Researcher: The target is a bacteriocin immunity protein from Lactococcus.

Target sequence: MFYKKEIKFSDGELAFLDSIYNLSMSAEIKSDERNILLSAKKELEKTGNVPKSINDLMNSFRLGAVQRSLSKPVSEFYSKLYQSNSATSGLTKGVALSTALLPIWDS

Starting minibinder, 90 residues long: SLLEQTKNVINSLVDNLGFLIIKLSEAKAAKKKDKKLIKRLKKQIKAMKKFIKKILRRAIKKFQKIADETGDPEAQEFVDELKIQYKELN

The two are predicted to dock like this:
């Protein structure tokens, strides 16, 4: 049984953690959005895994973004997450990978 | 795995669609409306929806074949999930 590792965050990671917390305290967001953000904060504090936390937040808000149901502060947050997470390379990769997978899907 | 690769591709494309939809909402809410930007975003959203539907149709066909040939319940579950996504894009 291993002792729990102490998590140390860089200044940028602390700023990200703070942005999640500050957004979760906004009066302008929905209660389900607040729950998602608080849960993400807890998980990030526990694991230190920023890339996973970004992916999980994107997964949690993806449907709301498409359905136009996100609060304004959360939609702004989602837009920034998307841009920071690899907006151009993400779309380019998605198109390239779908092209590569087409022959497999069609087989 | 093919299933995970397929899920990742679809999620990446849907993330871009969500971003475009947010940008359209912001452009429509702006005090000084940029009509060219709004028209461009509407065009991009329509095109992205059409592309994602094409990908979904191809993936559904492949994973339905896998589910039918192997009896793998995970493949059938994925097909069901993809069909729901397809409906939600309409």
């Amino acid at each position: 049984m291993f002792y729990k590792k102490e998590i140390k965050f860089s200044d940028g990671e602390l700023a990200f953690l703070d942005s999640i917390y500050n957004l979760s305290m906004s009066a302008e967001i929905k209660s389900d959005e607040r729950n998602i953000l608080l849960s993400a904060k807890k998980e990030l504090e526990k694991t230190g895994n920023v890339p996973k936390s970004i992916n999980d937040l994107m997964n949690s808000f993806r449907l709301g973004a498409v359905q136009r149901s996100l609060s304004k502060p959360v939609s702004e947050f989602y837009s920034k997450l998307y841009q920071s997470n690899s907006a151009t390379s993400g779309l380019t990769k998605g198109v390239a990978l779908s092209t590569a997978l087409l022959p497999i899907w069609d087989s | 795995s093919l299933l995970e690769q397929t899920k990742n591709v679809i999620n990446s494309l849907v993330d871009n669609l969500g971003f475009l939809i947010i940008k359209l909402s912001e452009a429509k809410a702006a005090k000084k409306k940029d009509k060219k930007l709004i028209k461009r975003l509407k065009k991009q959203i329509k095109a992205m929806k059409k592309f994602i539907k094409k990908i979904l149709r191809r993936a559904i066909k492949k994973f339905q074949k896998i589910a039918d040939e192997t009896g793998d319940p995970e493949a059938q579950e994925f097909v069901d999930e993809l069909k729901i996504q397809y409906k939600e894009l309409n």

Where does the binder sit?

Modeller: Its first helix lies against a mostly helical target surface that includes R62, V66, Y78 and Y82, with R68 in a loop. Its first and second helices also meet the target stretch from G90 to S107. All structures and binding effects here come from computation, not measurement. Each variant is made from, and compared with, the best design so far, called the reference.

Researcher: What does E88D do in the binder's third helix?

Modeller: Predicted binding is essentially unchanged. The glutamate only grazes target L63 and Q67, and the shorter aspartate grazes Q67 alone. Binder F51 gains packing against target V95, but the start remains the reference.

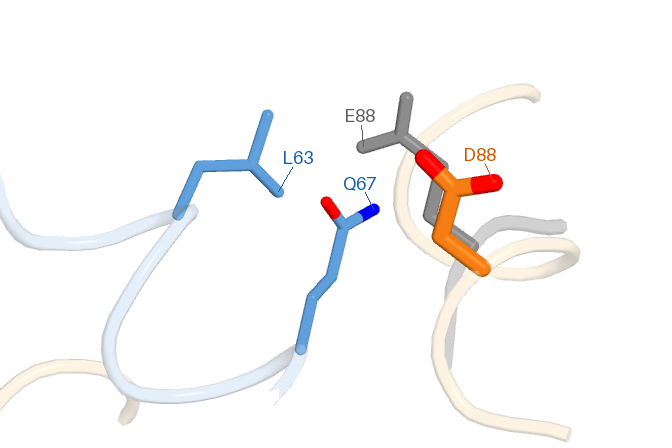
E88D near target L63 and Q67, with the old side chain gray, the new one orange and target residues blue. Dashes in these pictures mark polar contacts in a single prediction; the text goes by what most predictions agree on, which may be fewer bonds.

Researcher: And A59S, in the second helix?

Modeller: It is computed to be neutral. Alanine and serine both just brush target W105, and the added hydroxyl finds no target partner.

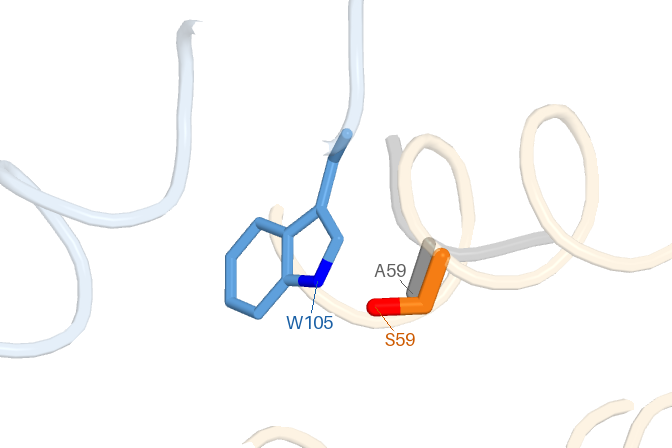
A59S beside target W105.

Researcher: What about N16T in the first helix, together with E88Y?

Modeller: Predicted binding is improved, and this variant becomes the reference. Threonine preserves the asparagine's hydrogen bond to target Y82 and its packing against Y82 and L91. The tyrosine rests against target L63 and Q67, which glutamate hardly reached. That added packing is a plausible cause, though neither mutation is tested alone.

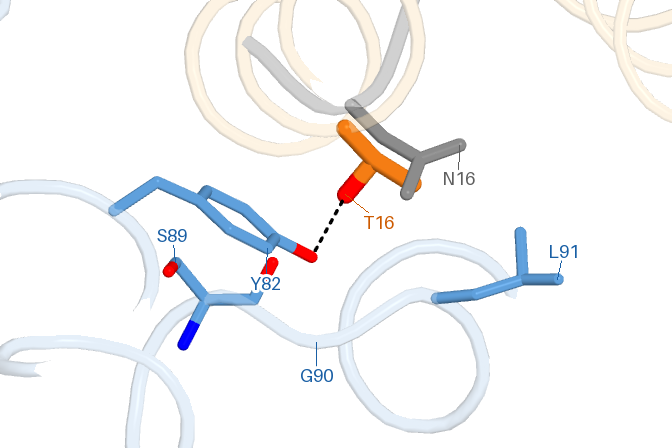
N16T with target Y82, S89, G90 and L91.

Researcher: Suppose D15E lengthens a first-helix acid.

Modeller: Expected affinity stays about the same. Glutamate keeps the packing with target M58 and R62 but loses the R62 salt bridge and the Y82 contact, and its hydrogen bond to Y78 now involves backbone. A new hydrogen bond from binder N11 to target R62 may compensate. The reference keeps D15.

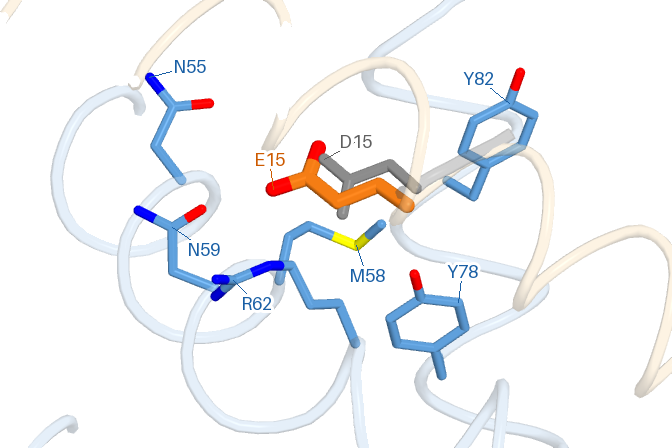
D15E among target N55, M58, N59, R62, Y78 and Y82.

Researcher: How do V14L and S25E fare, both in that helix?

Modeller: Together they are expected to enhance affinity, and both carry forward. Leucine lies against target R62, as valine did. Serine had no lasting target contact, whereas glutamate reaches the target's loop to form a salt bridge with R68. That charge pairing may explain the gain, but the larger leucine could contribute too.

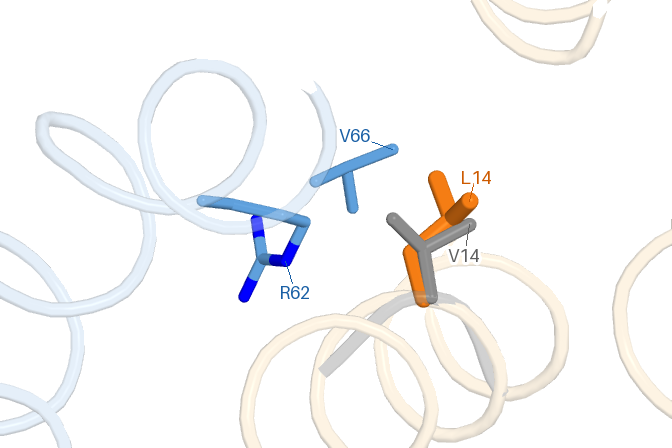
V14L beside target R62 and V66.

Researcher: What about L24Y in the first helix with K65S in the second?

Modeller: The pair is computed to be neutral and is not kept. Tyrosine, like leucine, only skims target R68, and serine gives up the lysine's marginal contact with target S107.

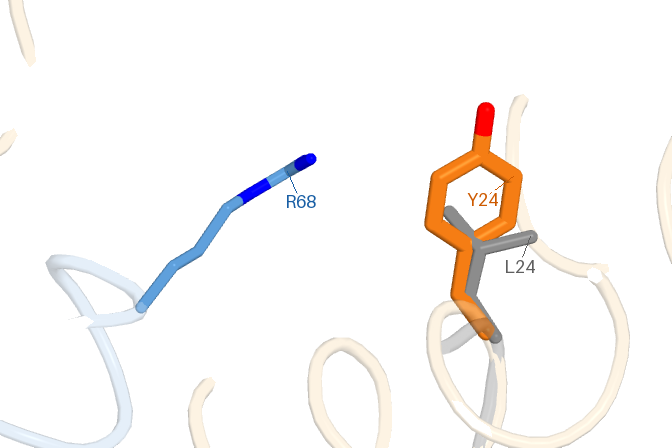
L24Y near target R68.

Researcher: And S12N, in the first helix?

Modeller: Predicted binding holds level, so the reference stands. The serine's hydrogen bond to the backbone of target S89 disappears without replacement, suggesting that it contributes little.

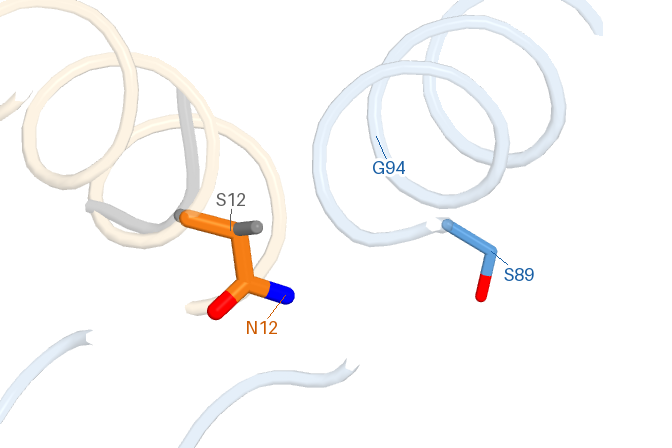
S12N with target S89 and G94.

Researcher: What happens with R58K and K62H in the second helix?

Modeller: No real change in affinity is expected, and neither is adopted. Lysine retains the arginine's positive charge, its salt bridge to target D106 and its packing with L102 and W105. Histidine stays against target W105 but lacks the old hydrogen bond to S107.

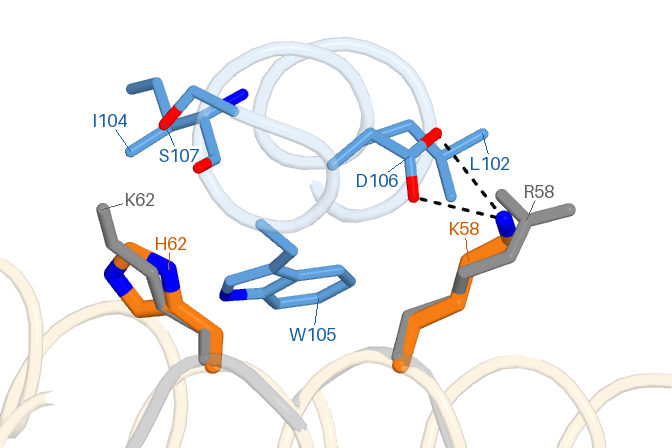
R58K and K62H with target L102, I104, W105, D106 and S107.

Researcher: How about L14Q with Y88S?

Modeller: That combination is computed to be unfavorable, so the reference keeps L14 and Y88. Glutamine still meets target R62, but the small serine scarcely reaches target L63 and Q67. The cost could come from that lost packing, from greater polarity at binder position 14, or from both.

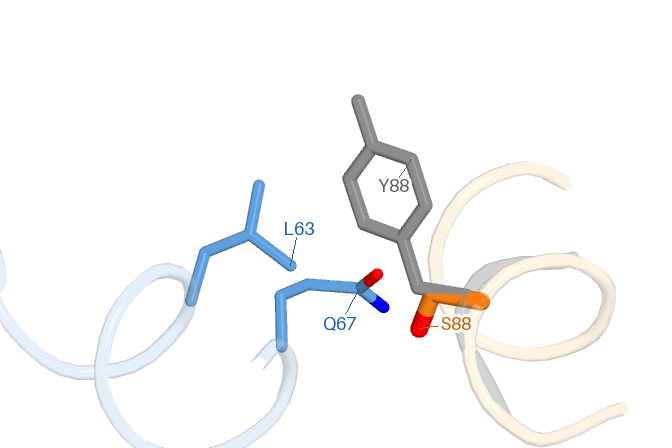
Y88S beside target L63 and Q67.

Researcher: What does I55T do in the second helix?

Modeller: It leaves predicted binding about where it was. The smaller, more polar threonine loses contact with target S98 while staying against W105. Isoleucine remains in the reference.

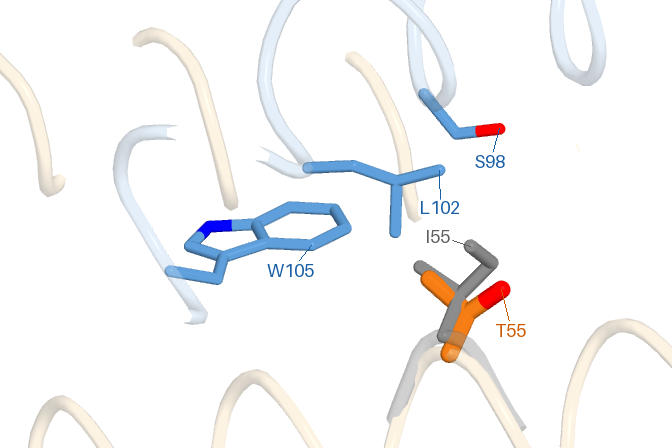
I55T with target S98, L102 and W105.

Researcher: And the first-helix pair T6W and I21V?

Modeller: Their computed effect is neutral, and they are set aside. Tryptophan loses the threonine's hydrogen bond and packing with target W105, while valine keeps target R68 but loses V66. The binder also shifts, separating its L2 from target I104 and its V9 from target L97 and S98. The contacts do not explain why these losses are tolerated.

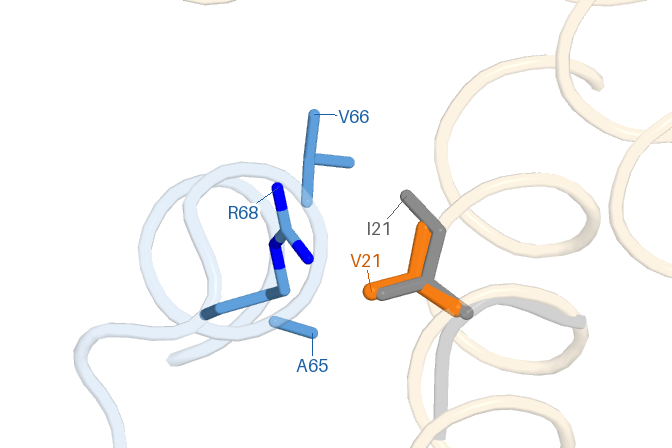
I21V near target A65, V66 and R68.

Researcher: What about F19Y in the first helix, combined with K65L?

Modeller: Expected affinity is similar to that of the reference, which stays. Tyrosine preserves the ring's packing against target S79, Y82 and Q83 and adds a hydrogen bond to Q83. Leucine drops the lysine's faint contact with target S107.

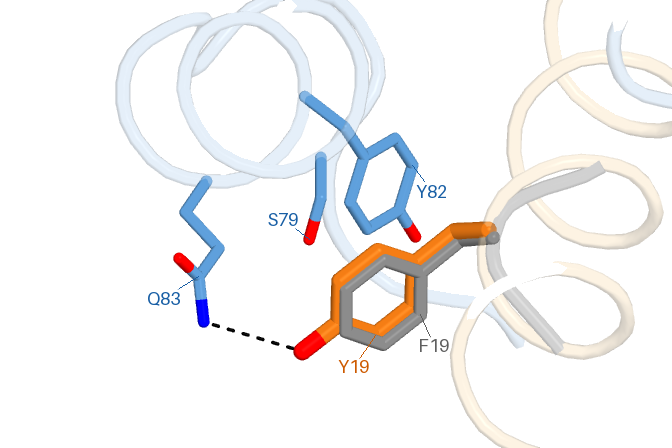
F19Y with target S79, Y82 and Q83.

Researcher: And F19Y alone?

Modeller: Predicted binding is again unchanged, so F19 stays. The hydrogen bond to target Q83 reappears, and binder R58 gains packing against target D106. The new bond may merely repay the cost of taking polar groups out of water.

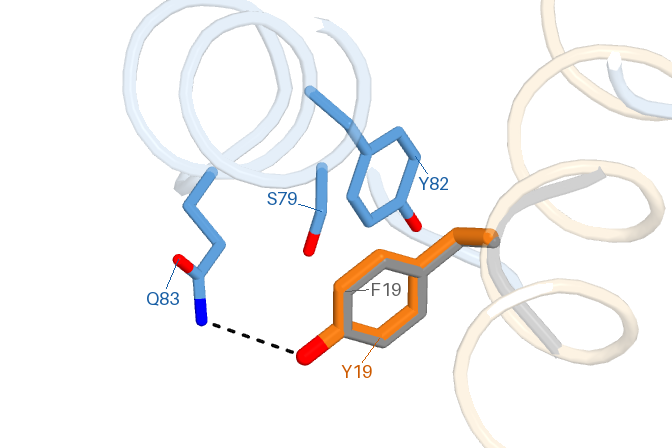
F19Y as a single mutation, beside target S79, Y82 and Q83.

Researcher: What follows from N11V in the first helix and M48Q in the second?

Modeller: The variant is computed to be neutral and is not retained. Valine lies against target R62 without the earlier backbone hydrogen bond, and glutamine loses the methionine's contact with target L91. Binder Y88 also parts from target Q67. New contacts may offset this, as binder Q5, S12 and L13 meet target L101, G94 and V95, respectively.

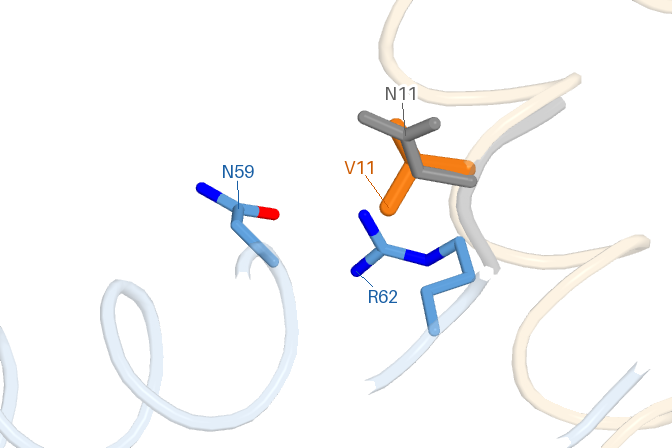
N11V near target N59 and R62.

Researcher: How about I55V with the third-helix mutation L89E?

Modeller: They are expected neither to enhance nor to reduce affinity, so the reference holds. Valine keeps target W105 but loses S98, and glutamate, like leucine, hardly reaches target V66. Binder L14 gains contact with V66, while binder M48 and Y88 lose target L91 and L63, respectively.

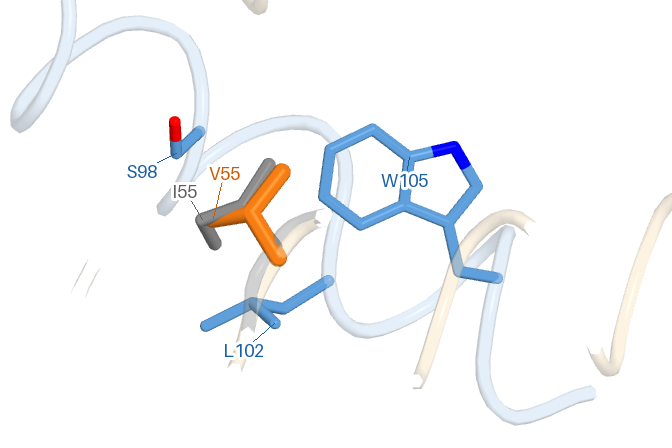
I55V with target S98, L102 and W105.

Researcher: What does L13Y do in the first helix?

Modeller: It is computed to be favorable and joins the reference. Leucine sat against target G94, yet tyrosine has no stable target contact. Binder L2 also loses target I104, and binder T6 loses target W105. The gain belongs to this mutation, but the contacts do not account for it.

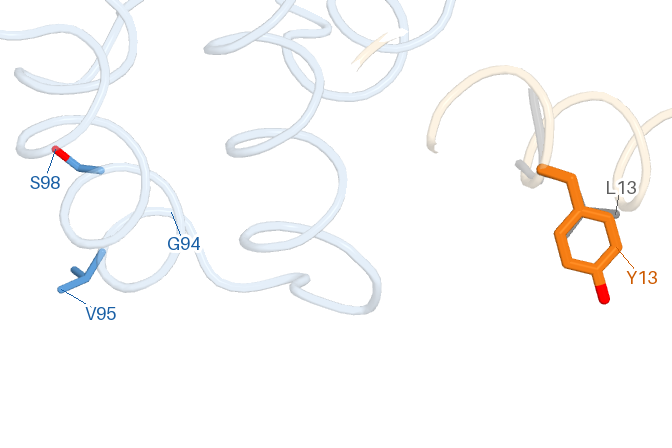
L13Y near target G94, V95 and S98.

Researcher: And I52V in the second helix, with Y88A?

Modeller: Predicted binding is about the same, and the reference stays. Neither residue at binder position 52 steadily contacts the target. Alanine keeps the contact with target Q67 but loses L63, which suggests that the tyrosine ring is dispensable in this background.

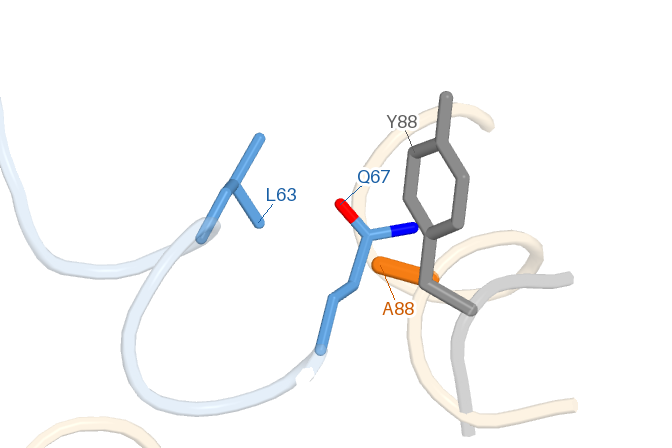
Y88A beside target L63 and Q67.

Researcher: Which design is best overall?

Modeller: The one carrying L13Y, V14L, N16T, S25E and E88Y. Its predicted binding is greatly improved over the start, and its interface is modelled with confidence.

Final sequence: SLLEQTKNVINSYLDTLGFLIIKLEEAKAAKKKDKKLIKRLKKQIKAMKKFIKKILRRAIKKFQKIADETGDPEAQEFVDELKIQYKYLN

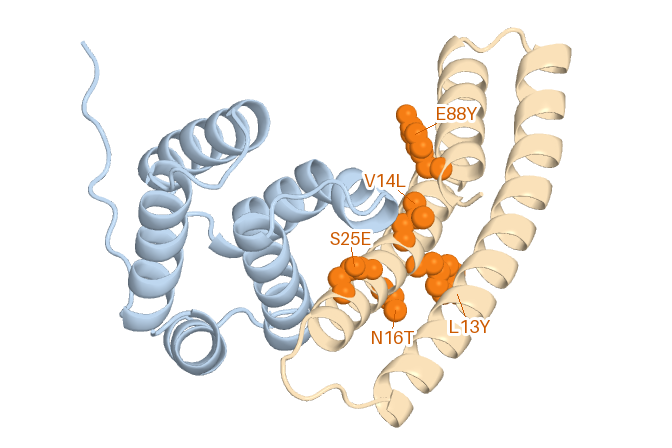
The final complex, with the target pale blue, the binder pale orange and side chains that differ from the start as orange spheres.

Researcher: So what does this target want from a binder?

Modeller: The predictions favor an interface carried by the binder's first helix. Nonpolar side chains provide the packing: L14 against target R62, L17 and I21 against target V66, F19 against target S79 and Y82, and I22 against target S75 and Y78. Acids complement the arginines, with binder D15 pairing with target R62 and binder E25 with target R68. Binder N11, D15 and T16 hydrogen-bond to target R62, Y78 and Y82, respectively, the first through backbone.

From the third helix, Y88 covers target L63 and Q67, although alanine is tolerated there alongside I52V. The predictions also favor tyrosine at binder position 13, for unclear reasons. The combination to avoid is glutamine at binder position 14 with serine at 88. An extra hydrogen bond to target Q83 brings no predicted gain, and contacts around target W105 appear dispensable, since the final interface does without them.